Q: The target is a HigA2-like helix-turn-helix domain-containing protein from Methylobacteriaceae.

Target sequence: MTSQSEGARSAFHELGMPDADELVVKSRLIRFVAEEVRRRELTQKDAGELLGLDQPNVSALMNEKLSRFSVQKLMAFVGRLGFKVSIHVEGSGVAFDVPYQEAA

Starting nanobody, numbered sequentially along the chain: EVQLLESGGGLVQPGGSLRLSCAASGFTFDILGSSWVRQAPGKGPEWVSGIFIKGGEIYYARSVKGRFTISRDNSKNTLYLQMNSLRAEDTAVYYCARIVYPSGSYYDYSLKAYRGQGTLVTVSS

Predicted structure:
């Protein structure tokens, strides 16, 4: 019989994966970015120009290569796509938006 | 509905080898990755190895790196774990697991883990 996880626990945590907290964030951000590129039907060239990436890195992004991108870089990509990243610290009442950053 | 069925466990002497198999069926979800997790008596789950499906990236826990090899059938319905140079501390129930996106929505990033009932590996003289 196959079991499944319930509730809000991360699948990575339930499997005992190291770095589960980081993997949760990375997997969600990289999929969001990749799917938005697909939704807009951007060419690899256009996606690269928008995100500041060369073709090998656009390819790595579209293949969701988690090891190739930091959380910080993925958040910057979200901003370059025109979306706002907000951070919420549950239990504290603290919430704030991450400002959009232009590539240096 | 969804099923993960592990096989290939058994009793083996230290230094021996086993190959575990996992047959998957009924999955219609977008799959992030497949993995092997083990649980020794009286201990919590320990992740052993995994493949992230889209990128093909393969990872191993430090304790098994160089001794175990994860692989899958090209049809992607069977996952394998080749275990070499087995040690007593490898004794555990080994579970096949999948991490999936359970919704078809592009913007629903909830993840769910599925695992089978496991196959027992005993490494003993």
């Amino acid at each position: 019989m196959t079991s499944q996880s319930e509730g809000a626990r991360s699948a990575f945590h339930e499997l005992g994966m190291p770095d589960a907290d980081e993997l949760v964030v990375k997997s969600r951000l990289i999929r969001f970015v990749a799917e938005e590129v697909r939704r807009r039907e951007l060419t690899q060239k256009d996606a690269g120009e928008l995100l500041g990436l060369d073709q090998p890195n656009v390819s790595a992004l579209m293949n969701e290569k988690l090891s190739r991108f930091s959380v910080q870089k993925l958040m910057a990509f979200v901003g370059r796509l025109g979306f706002k990243v907000s951070i919420h610290v549950e239990g504290s009442g603290v919430a704030f938006d991450v400002p959009y950053q232009e590539a240096a | 509905e969804v099923q993960l069925l592990e096989s290939g466990g058994g009793l083996v002497q230290p230094g021996g080898s086993l190959r575990l198999s996992c047959a998957a069926s009924g999955f219609t979800f977008d799959i992030l990755g497949s993995s092997w997790v083990r649980q020794a008596p009286g201990k919590g789950p320990e992740w052993v190895s995994g493949i992230f499906i889209k990128g093909g990236e393969i990872y191993y826990a430090r304790s098994v790196k160089g001794r175990f090899t994860i692989s899958r059938d090209n049809s992607k319905n069977t996952l394998y774990l080749q275990m070499n140079s087995l040690r007593a501390e490898d004794t555990a129930v080994y579970y096949c697991a999948r991490i999936v996106y359970p919704s078809g929505s592009y913007y629903d990033y909830s993840l769910k883990a599925y695992r089978g009932q496991g196959t027992l590996v005993t490494v003993s003289s």

A: All structures and binding outcomes discussed here are computed predictions, not measurements.

Q: What happens with G to P at position 55 and Y to H at position 101 of the binder?

A: The pair is expected to reduce affinity, so the starting design remains the reference. There, G55 in CDR2 forms a backbone hydrogen bond with target N63, and Y101 in CDR3 lies against target R31. Proline restricts the backbone and histidine offers a smaller ring, but the variant cannot be placed reliably, leaving the cause uncertain.

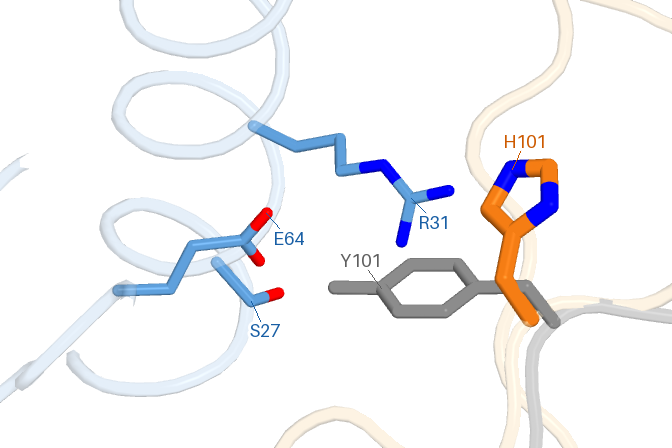
Y to H at position 101, with the old side chain gray, the new one orange, and target S27, R31 and E64 blue. These views use one predicted model apiece and draw its polar contacts as dashes; only those that persist from model to model count as bonds in the text.

Q: How about L to N at position 32 and Y to D at position 109?

A: Predicted affinity falls. In the reference, L32 in CDR1 touches target F12, while Y109 rests against target R28, R31 and F32. No dependable binding arrangement emerges for the variant, though small polar side chains plausibly make poor partners for those phenylalanines.

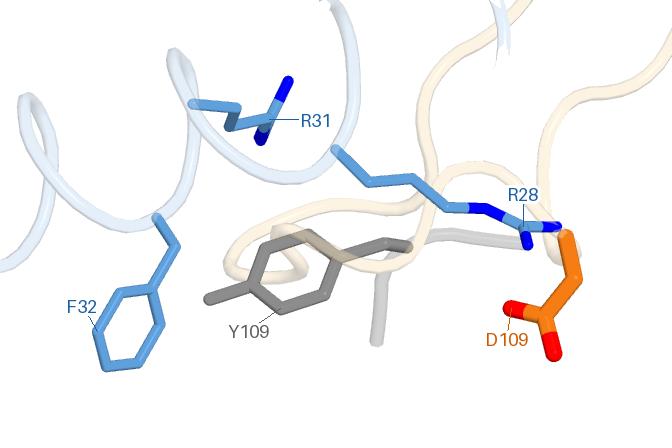
Y to D at position 109, overlaid on the reference pose beside target R28, R31 and F32.

Q: And D to N at position 30, L to H at position 32 and Y to F at position 114?

A: These too are expected to reduce affinity. They remove the charge that pairs D30 with target R31, the leucine against target F12, and the hydroxyl of Y114, a residue that hydrogen-bonds to target Q4. Any could matter, and the variant's placement is too uncertain to tell.

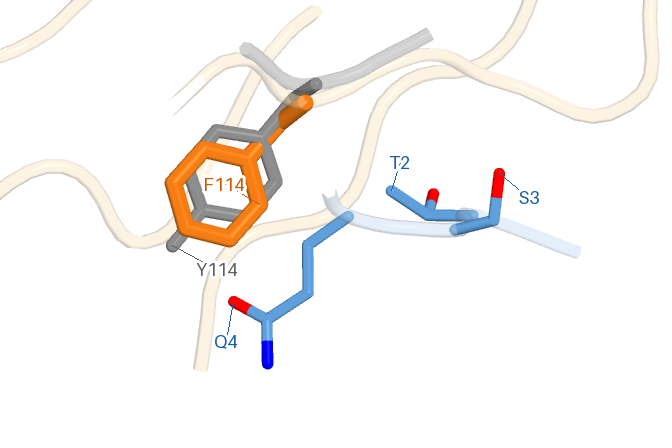
Y to F at position 114, near target T2, S3 and Q4.

Q: What about Y to S at position 101 and K to P at position 112?

A: Weaker binding is predicted. Serine lacks the ring that lies against target R31. The binder's K112 only grazes target Q4, S5 and A11, but proline could distort CDR3. Both explanations are tentative without a trustworthy model of this complex.

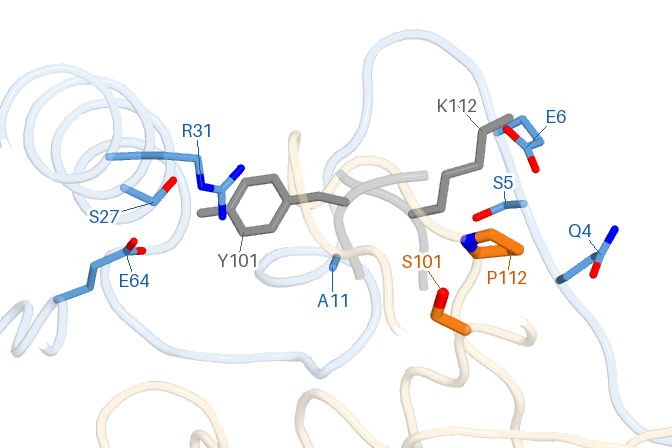
K to P at position 112 and Y to S at position 101, with target residues including Q4, S5, A11 and R31.

Q: What comes of Y to G at position 59 and Y to F at position 101?

A: Expected affinity is about unchanged, and the reference stays. F101 keeps the contact with target R31, suggesting that the ring matters more than the hydroxyl. The binder's Y59 only brushes target S67, so glycine gives up little there.

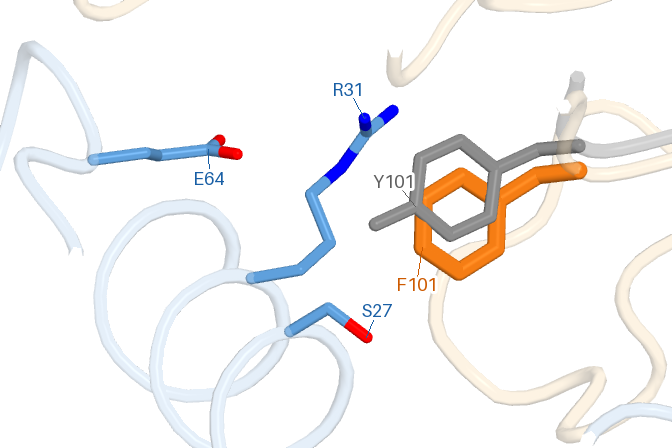
Y to F at position 101, beside target S27, R31 and E64.

Q: How do D to E at position 30 and I to E at position 53 fare?

A: They are expected to enhance affinity, and this variant becomes the reference. E30 keeps the salt bridge to target R31, while position 53 has no lasting target contact before or after. Glutamate's longer reach may suit the bridge, but the contacts do not really explain the gain, especially as binder W47 and G55 lose backbone hydrogen bonds.

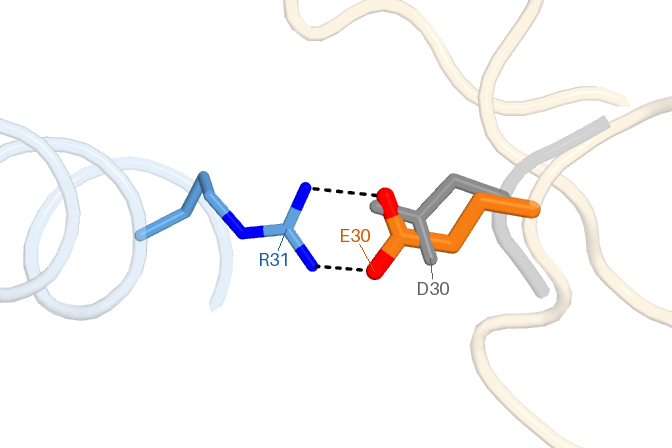
D to E at position 30, beside target R31.

Q: What about G to L at position 33 and K to R at position 54?

A: Predicted affinity rises, and both mutations enter the reference. L33 reaches target M17, adding a hydrophobic contact that glycine lacks. R54 forms salt bridges with target E35 and E64, although, like lysine, it sits near the target's positive R31 and R38. The binder's G55 also gains backbone hydrogen bonds to target N63 and K65. Either mutation could be responsible.

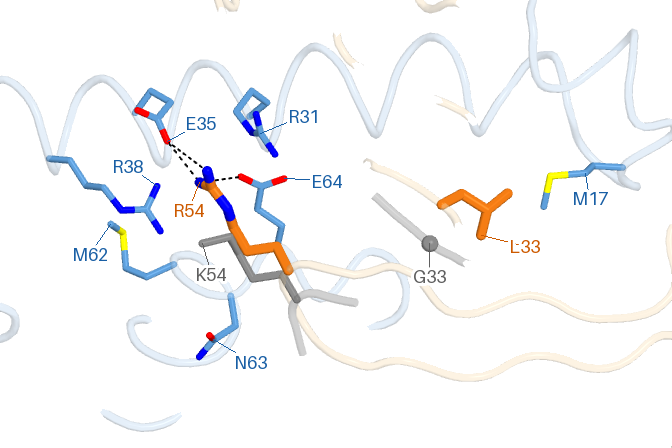
K to R at position 54 and G to L at position 33, with target residues including M17, E35 and E64.

Q: And F to H at position 52 with A to V at position 97?

A: This variant is expected to reduce affinity sharply. The binder's F52 touches target F12 and L66, whereas histidine keeps only L66. V97 meets target L15 as alanine does. A polar ring in a hydrophobic patch is a likely problem, though valine's extra bulk may contribute.

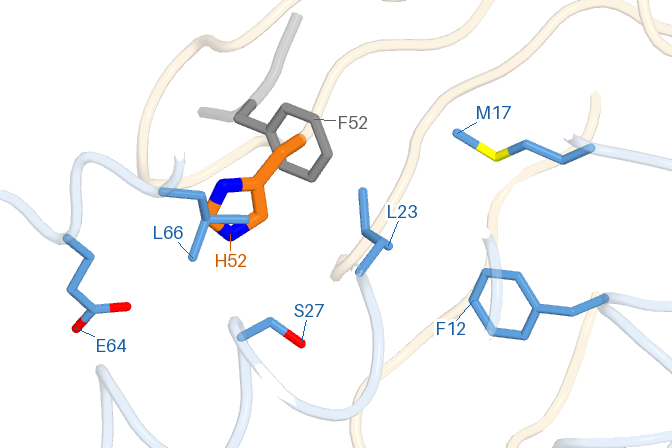
F to H at position 52, among target residues including F12, M17, L23 and L66.

Q: What happens with Y to I at position 109 and S to D at position 110?

A: Little change in affinity is predicted, and neither mutation is kept. Isoleucine preserves the contact with target R28 and adds a backbone hydrogen bond to it, so a ring seems optional here. D110 loses serine's faint contact with that arginine and forms no salt bridge.

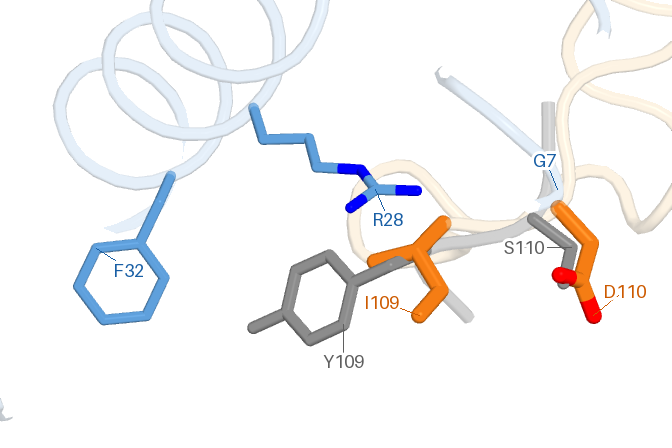
Y to I at position 109 and S to D at position 110, near target G7, R28 and F32.

Q: How about Y to Q at position 101 and A to L at position 113?

A: Together they are expected to reduce affinity. Q101 trades ring packing for a hydrogen bond with target R31. L113 touches target E14 and L15 instead of A11, while binder A97 loses its contact with L15. The missing ring or crowding by leucine could outweigh the new contacts.

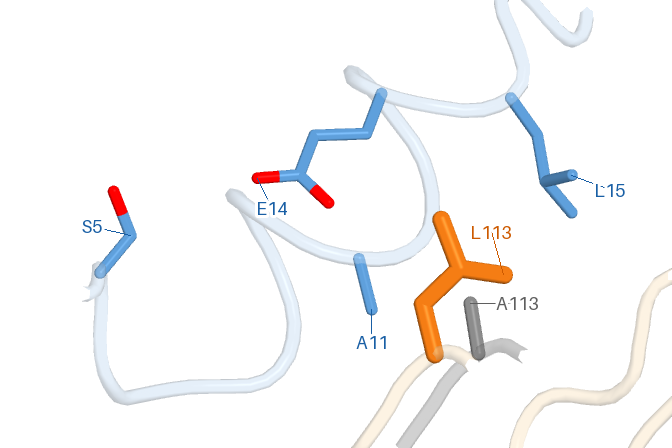
A to L at position 113, with target S5, A11, E14 and L15.

Q: What of R to W at position 54, I to Y at position 99 and Y to F at position 106?

A: A large loss of affinity is predicted. Tryptophan cannot form arginine's salt bridges to target E35 and E64, and tyrosine may be too bulky where I99 fits against target A11, F12 and L15. Position 106, beside target E35, loses its hydroxyl. The variant has no reliable pose to check these ideas against.

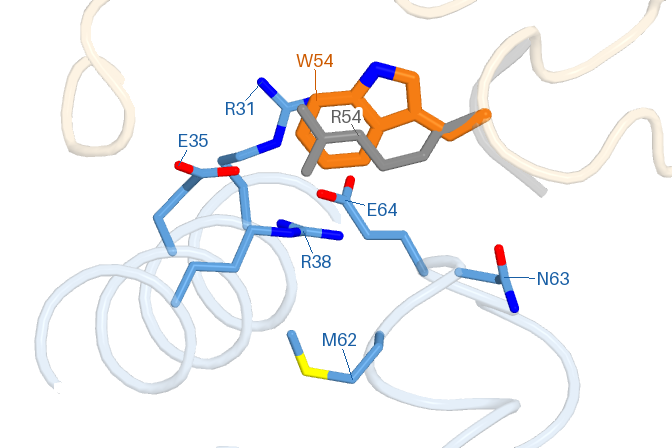
R to W at position 54, overlaid on the reference pose near target residues including E35, R38 and E64.

Q: And F to M at position 52 with R to H at position 54?

A: Expected affinity drops steeply. M52 keeps target L66 but loses F12, as histidine does at this position, hinting that hydrophobicity alone cannot replace the phenyl ring. H54 hydrogen-bonds to target R31 and still touches E64, but the salt bridges disappear, so the blame may be shared.

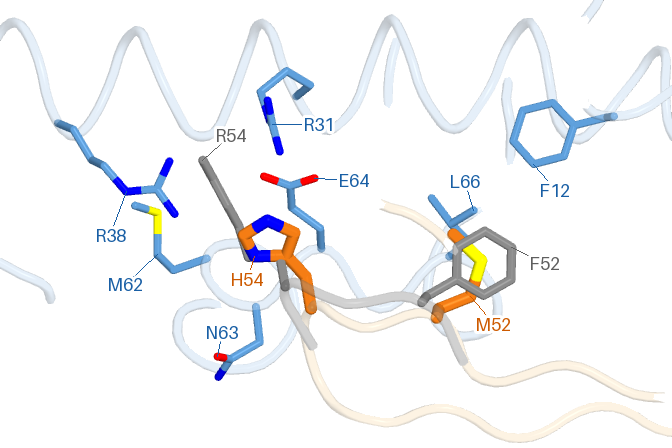
R to H at position 54 and F to M at position 52, with target residues including F12, R31, E64 and L66.

Q: What comes of Y to Q at position 101 and Y to I at position 106?

A: The pair is expected to reduce affinity. Q101 only skims target R28 and R31, and I106 loses tyrosine's contact with target E35. The binder's L32 and F52 also leave target F12, suggesting that these CDR3 mutations shift the wider interface.

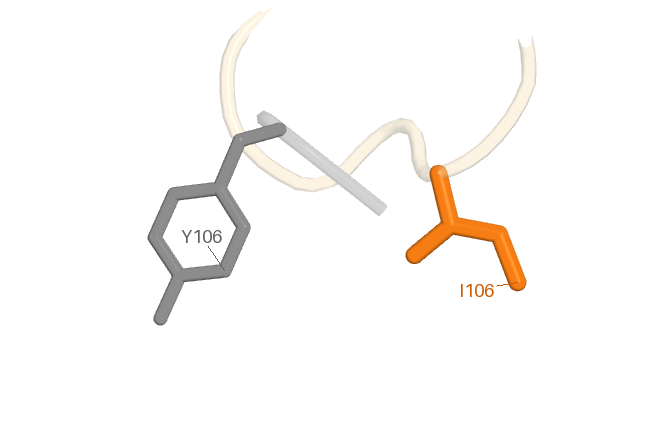
Y to I at position 106, with the old binder overlaid on the new pose and no target residue close enough to draw.

Q: How do G to D at position 55, E to W at position 57 and Y to S at position 106 fare?

A: Binding is predicted to weaken. D55 touches target K65 but lacks glycine's backbone hydrogen bonds. E57 hydrogen-bonds to target S67 and the L66 backbone, whereas tryptophan merely grazes S67. S106 no longer reaches target E35. Losing the CDR2 hydrogen bonds is plausibly part of the cost.

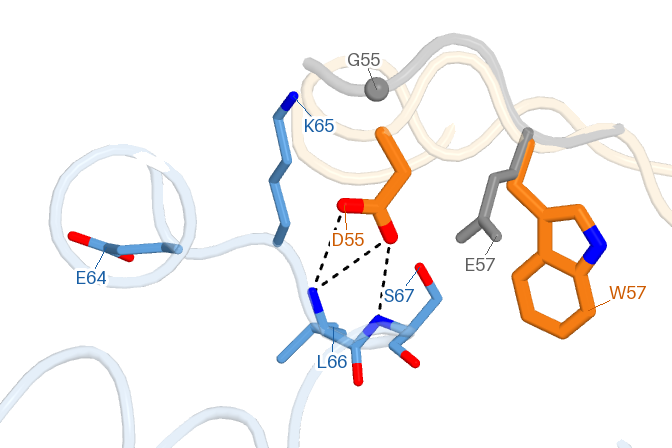
G to D at position 55 and E to W at position 57, with the old binder overlaid on the new pose near target E64, K65, L66 and S67.

Q: What about R to K at position 54, L to V at position 111 and Y to W at position 114?

A: This combination is expected to enhance affinity and becomes the reference. K54 still touches target N63 and E64, giving up the salt bridges but no longer sitting close to target R31. V111 loses leucine's contact with target F12, and position 114 has no stable contact before or after. Reduced charge repulsion might help, as might a new contact between binder F52 and target L23, but the contacts give no clear explanation.

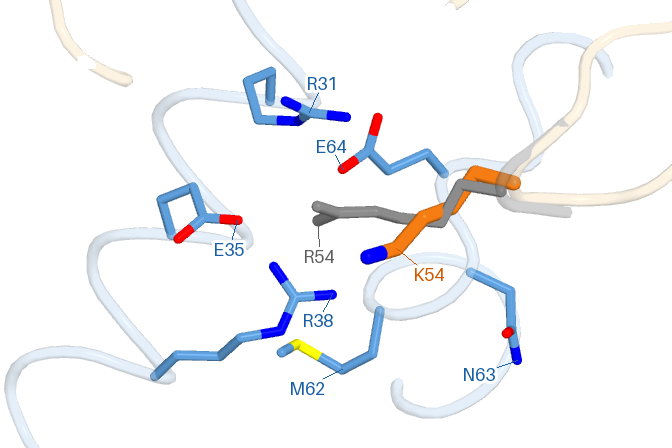
R to K at position 54, among target residues including R31, R38, N63 and E64.

Q: And E to T at position 57 with Y to F at position 109?

A: Predicted affinity is much lower. F109 retains the contacts with target R28, R31 and F32. The shorter T57, however, loses the hydrogen bonds to target L66 and S67, and neighbouring G55 loses its own. That points toward position 57, although no variant isolates it.

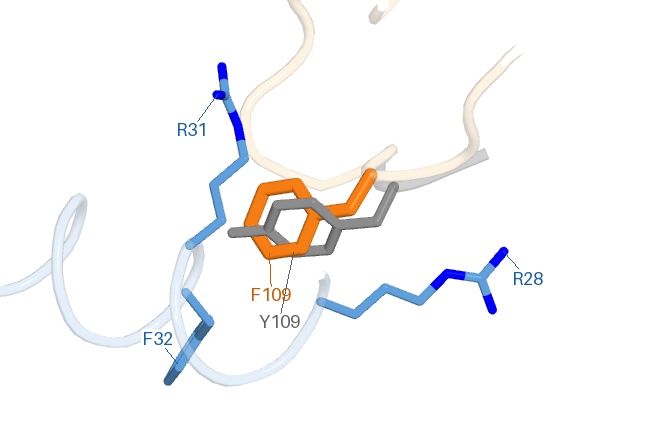
Y to F at position 109, beside target R28, R31 and F32.

Q: What happens with I to V at position 99 and Y to H at position 101?

A: They are expected to reduce affinity. V99 keeps target A11 but no longer reaches F12 or L15, and H101 hardly meets target R31. Both smaller side chains seem to leave the interface underfilled.

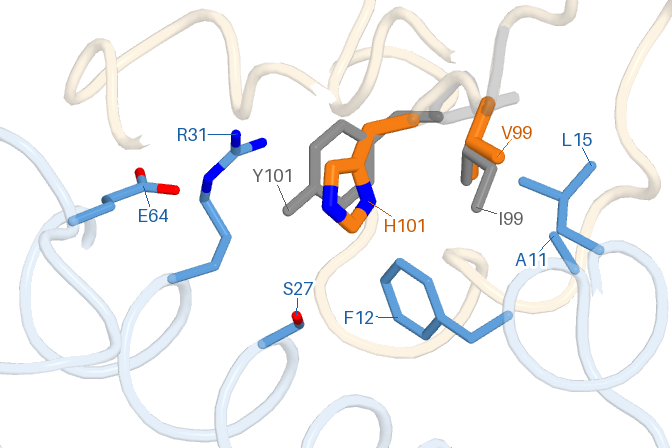
I to V at position 99 and Y to H at position 101, with target residues including A11, F12, L15 and R31.

Q: How about E to D at position 30, V to G at position 100 and Y to G at position 101?

A: A steep fall in affinity is expected. Target R31 loses both its salt bridge to binder position 30 and the ring at 101. Aspartate makes that bridge in the starting design, so its failure here probably depends on context. Position 100 has no lasting target contact either way, but adjacent glycines may loosen CDR3.

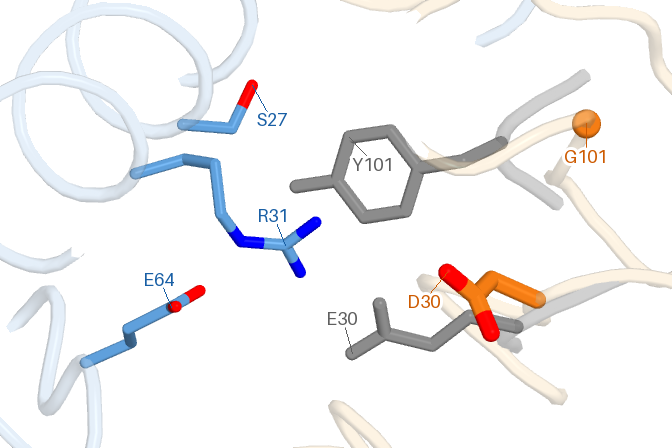
Y to G at position 101 and E to D at position 30, near target S27, R31 and E64.

Q: What of E to Y at position 30 and G to Y at position 55?

A: These are expected to reduce affinity greatly. Y30 loses the salt bridge to target R31. Y55 lies against target N63 and K65 without glycine's backbone hydrogen bonds, and binder F52 parts from target F12 and L23. Added bulk appears to be a poor substitute for those polar interactions.

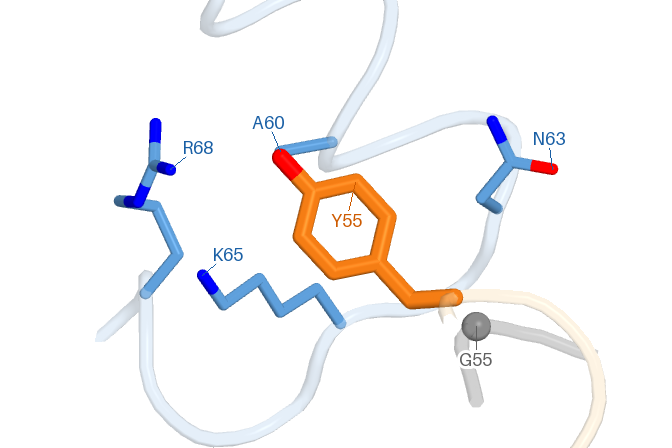
G to Y at position 55, beside target A60, N63, K65 and R68.

Q: Which design comes out best overall?

A: It is the current reference: EVQLLESGGGLVQPGGSLRLSCAASGFTFEILLSSWVRQAPGKGPEWVSGIFEKGGEIYYARSVKGRFTISRDNSKNTLYLQMNSLRAEDTAVYYCARIVYPSGSYYDYSVKAWRGQGTLVTVSS

It carries D to E at position 30, G to L at position 33, I to E at position 53, L to V at position 111 and Y to W at position 114, with position 54 back to lysine. It is expected to bind far better than the starting design, and its modelled interface is moderately confident.

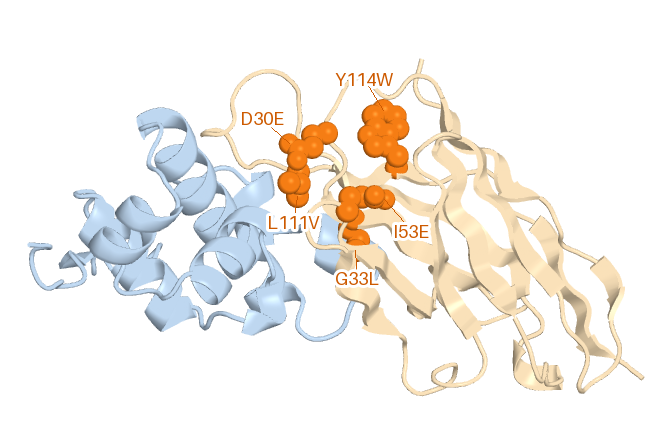
The whole final complex, with the target pale blue, the binder pale orange and side chains that differ from the start as orange spheres.

Q: What does this target want from a binder?

A: The predictions favor hydrophobic cover for target F12, L15 and M17, supplied by binder L32, L33, F52 and I99 together with framework V37 and W47. At target R31, they favor glutamate at binder position 30 and tyrosine or phenylalanine at 101. Along target N63 to S67, they favor lysine or arginine at binder position 54, with G55 and E57 providing hydrogen bonds. The binder's Y106, Y107 and Y109 cover the target helix from R28 to E36, and isoleucine appears tolerable at 109.

Because the mutations come in groups, these individual preferences are inferences. With that caution, the predictions argue against polar replacements at 32, resizing I99, shrinking the ring at 101, and replacing F52, G55 or E57.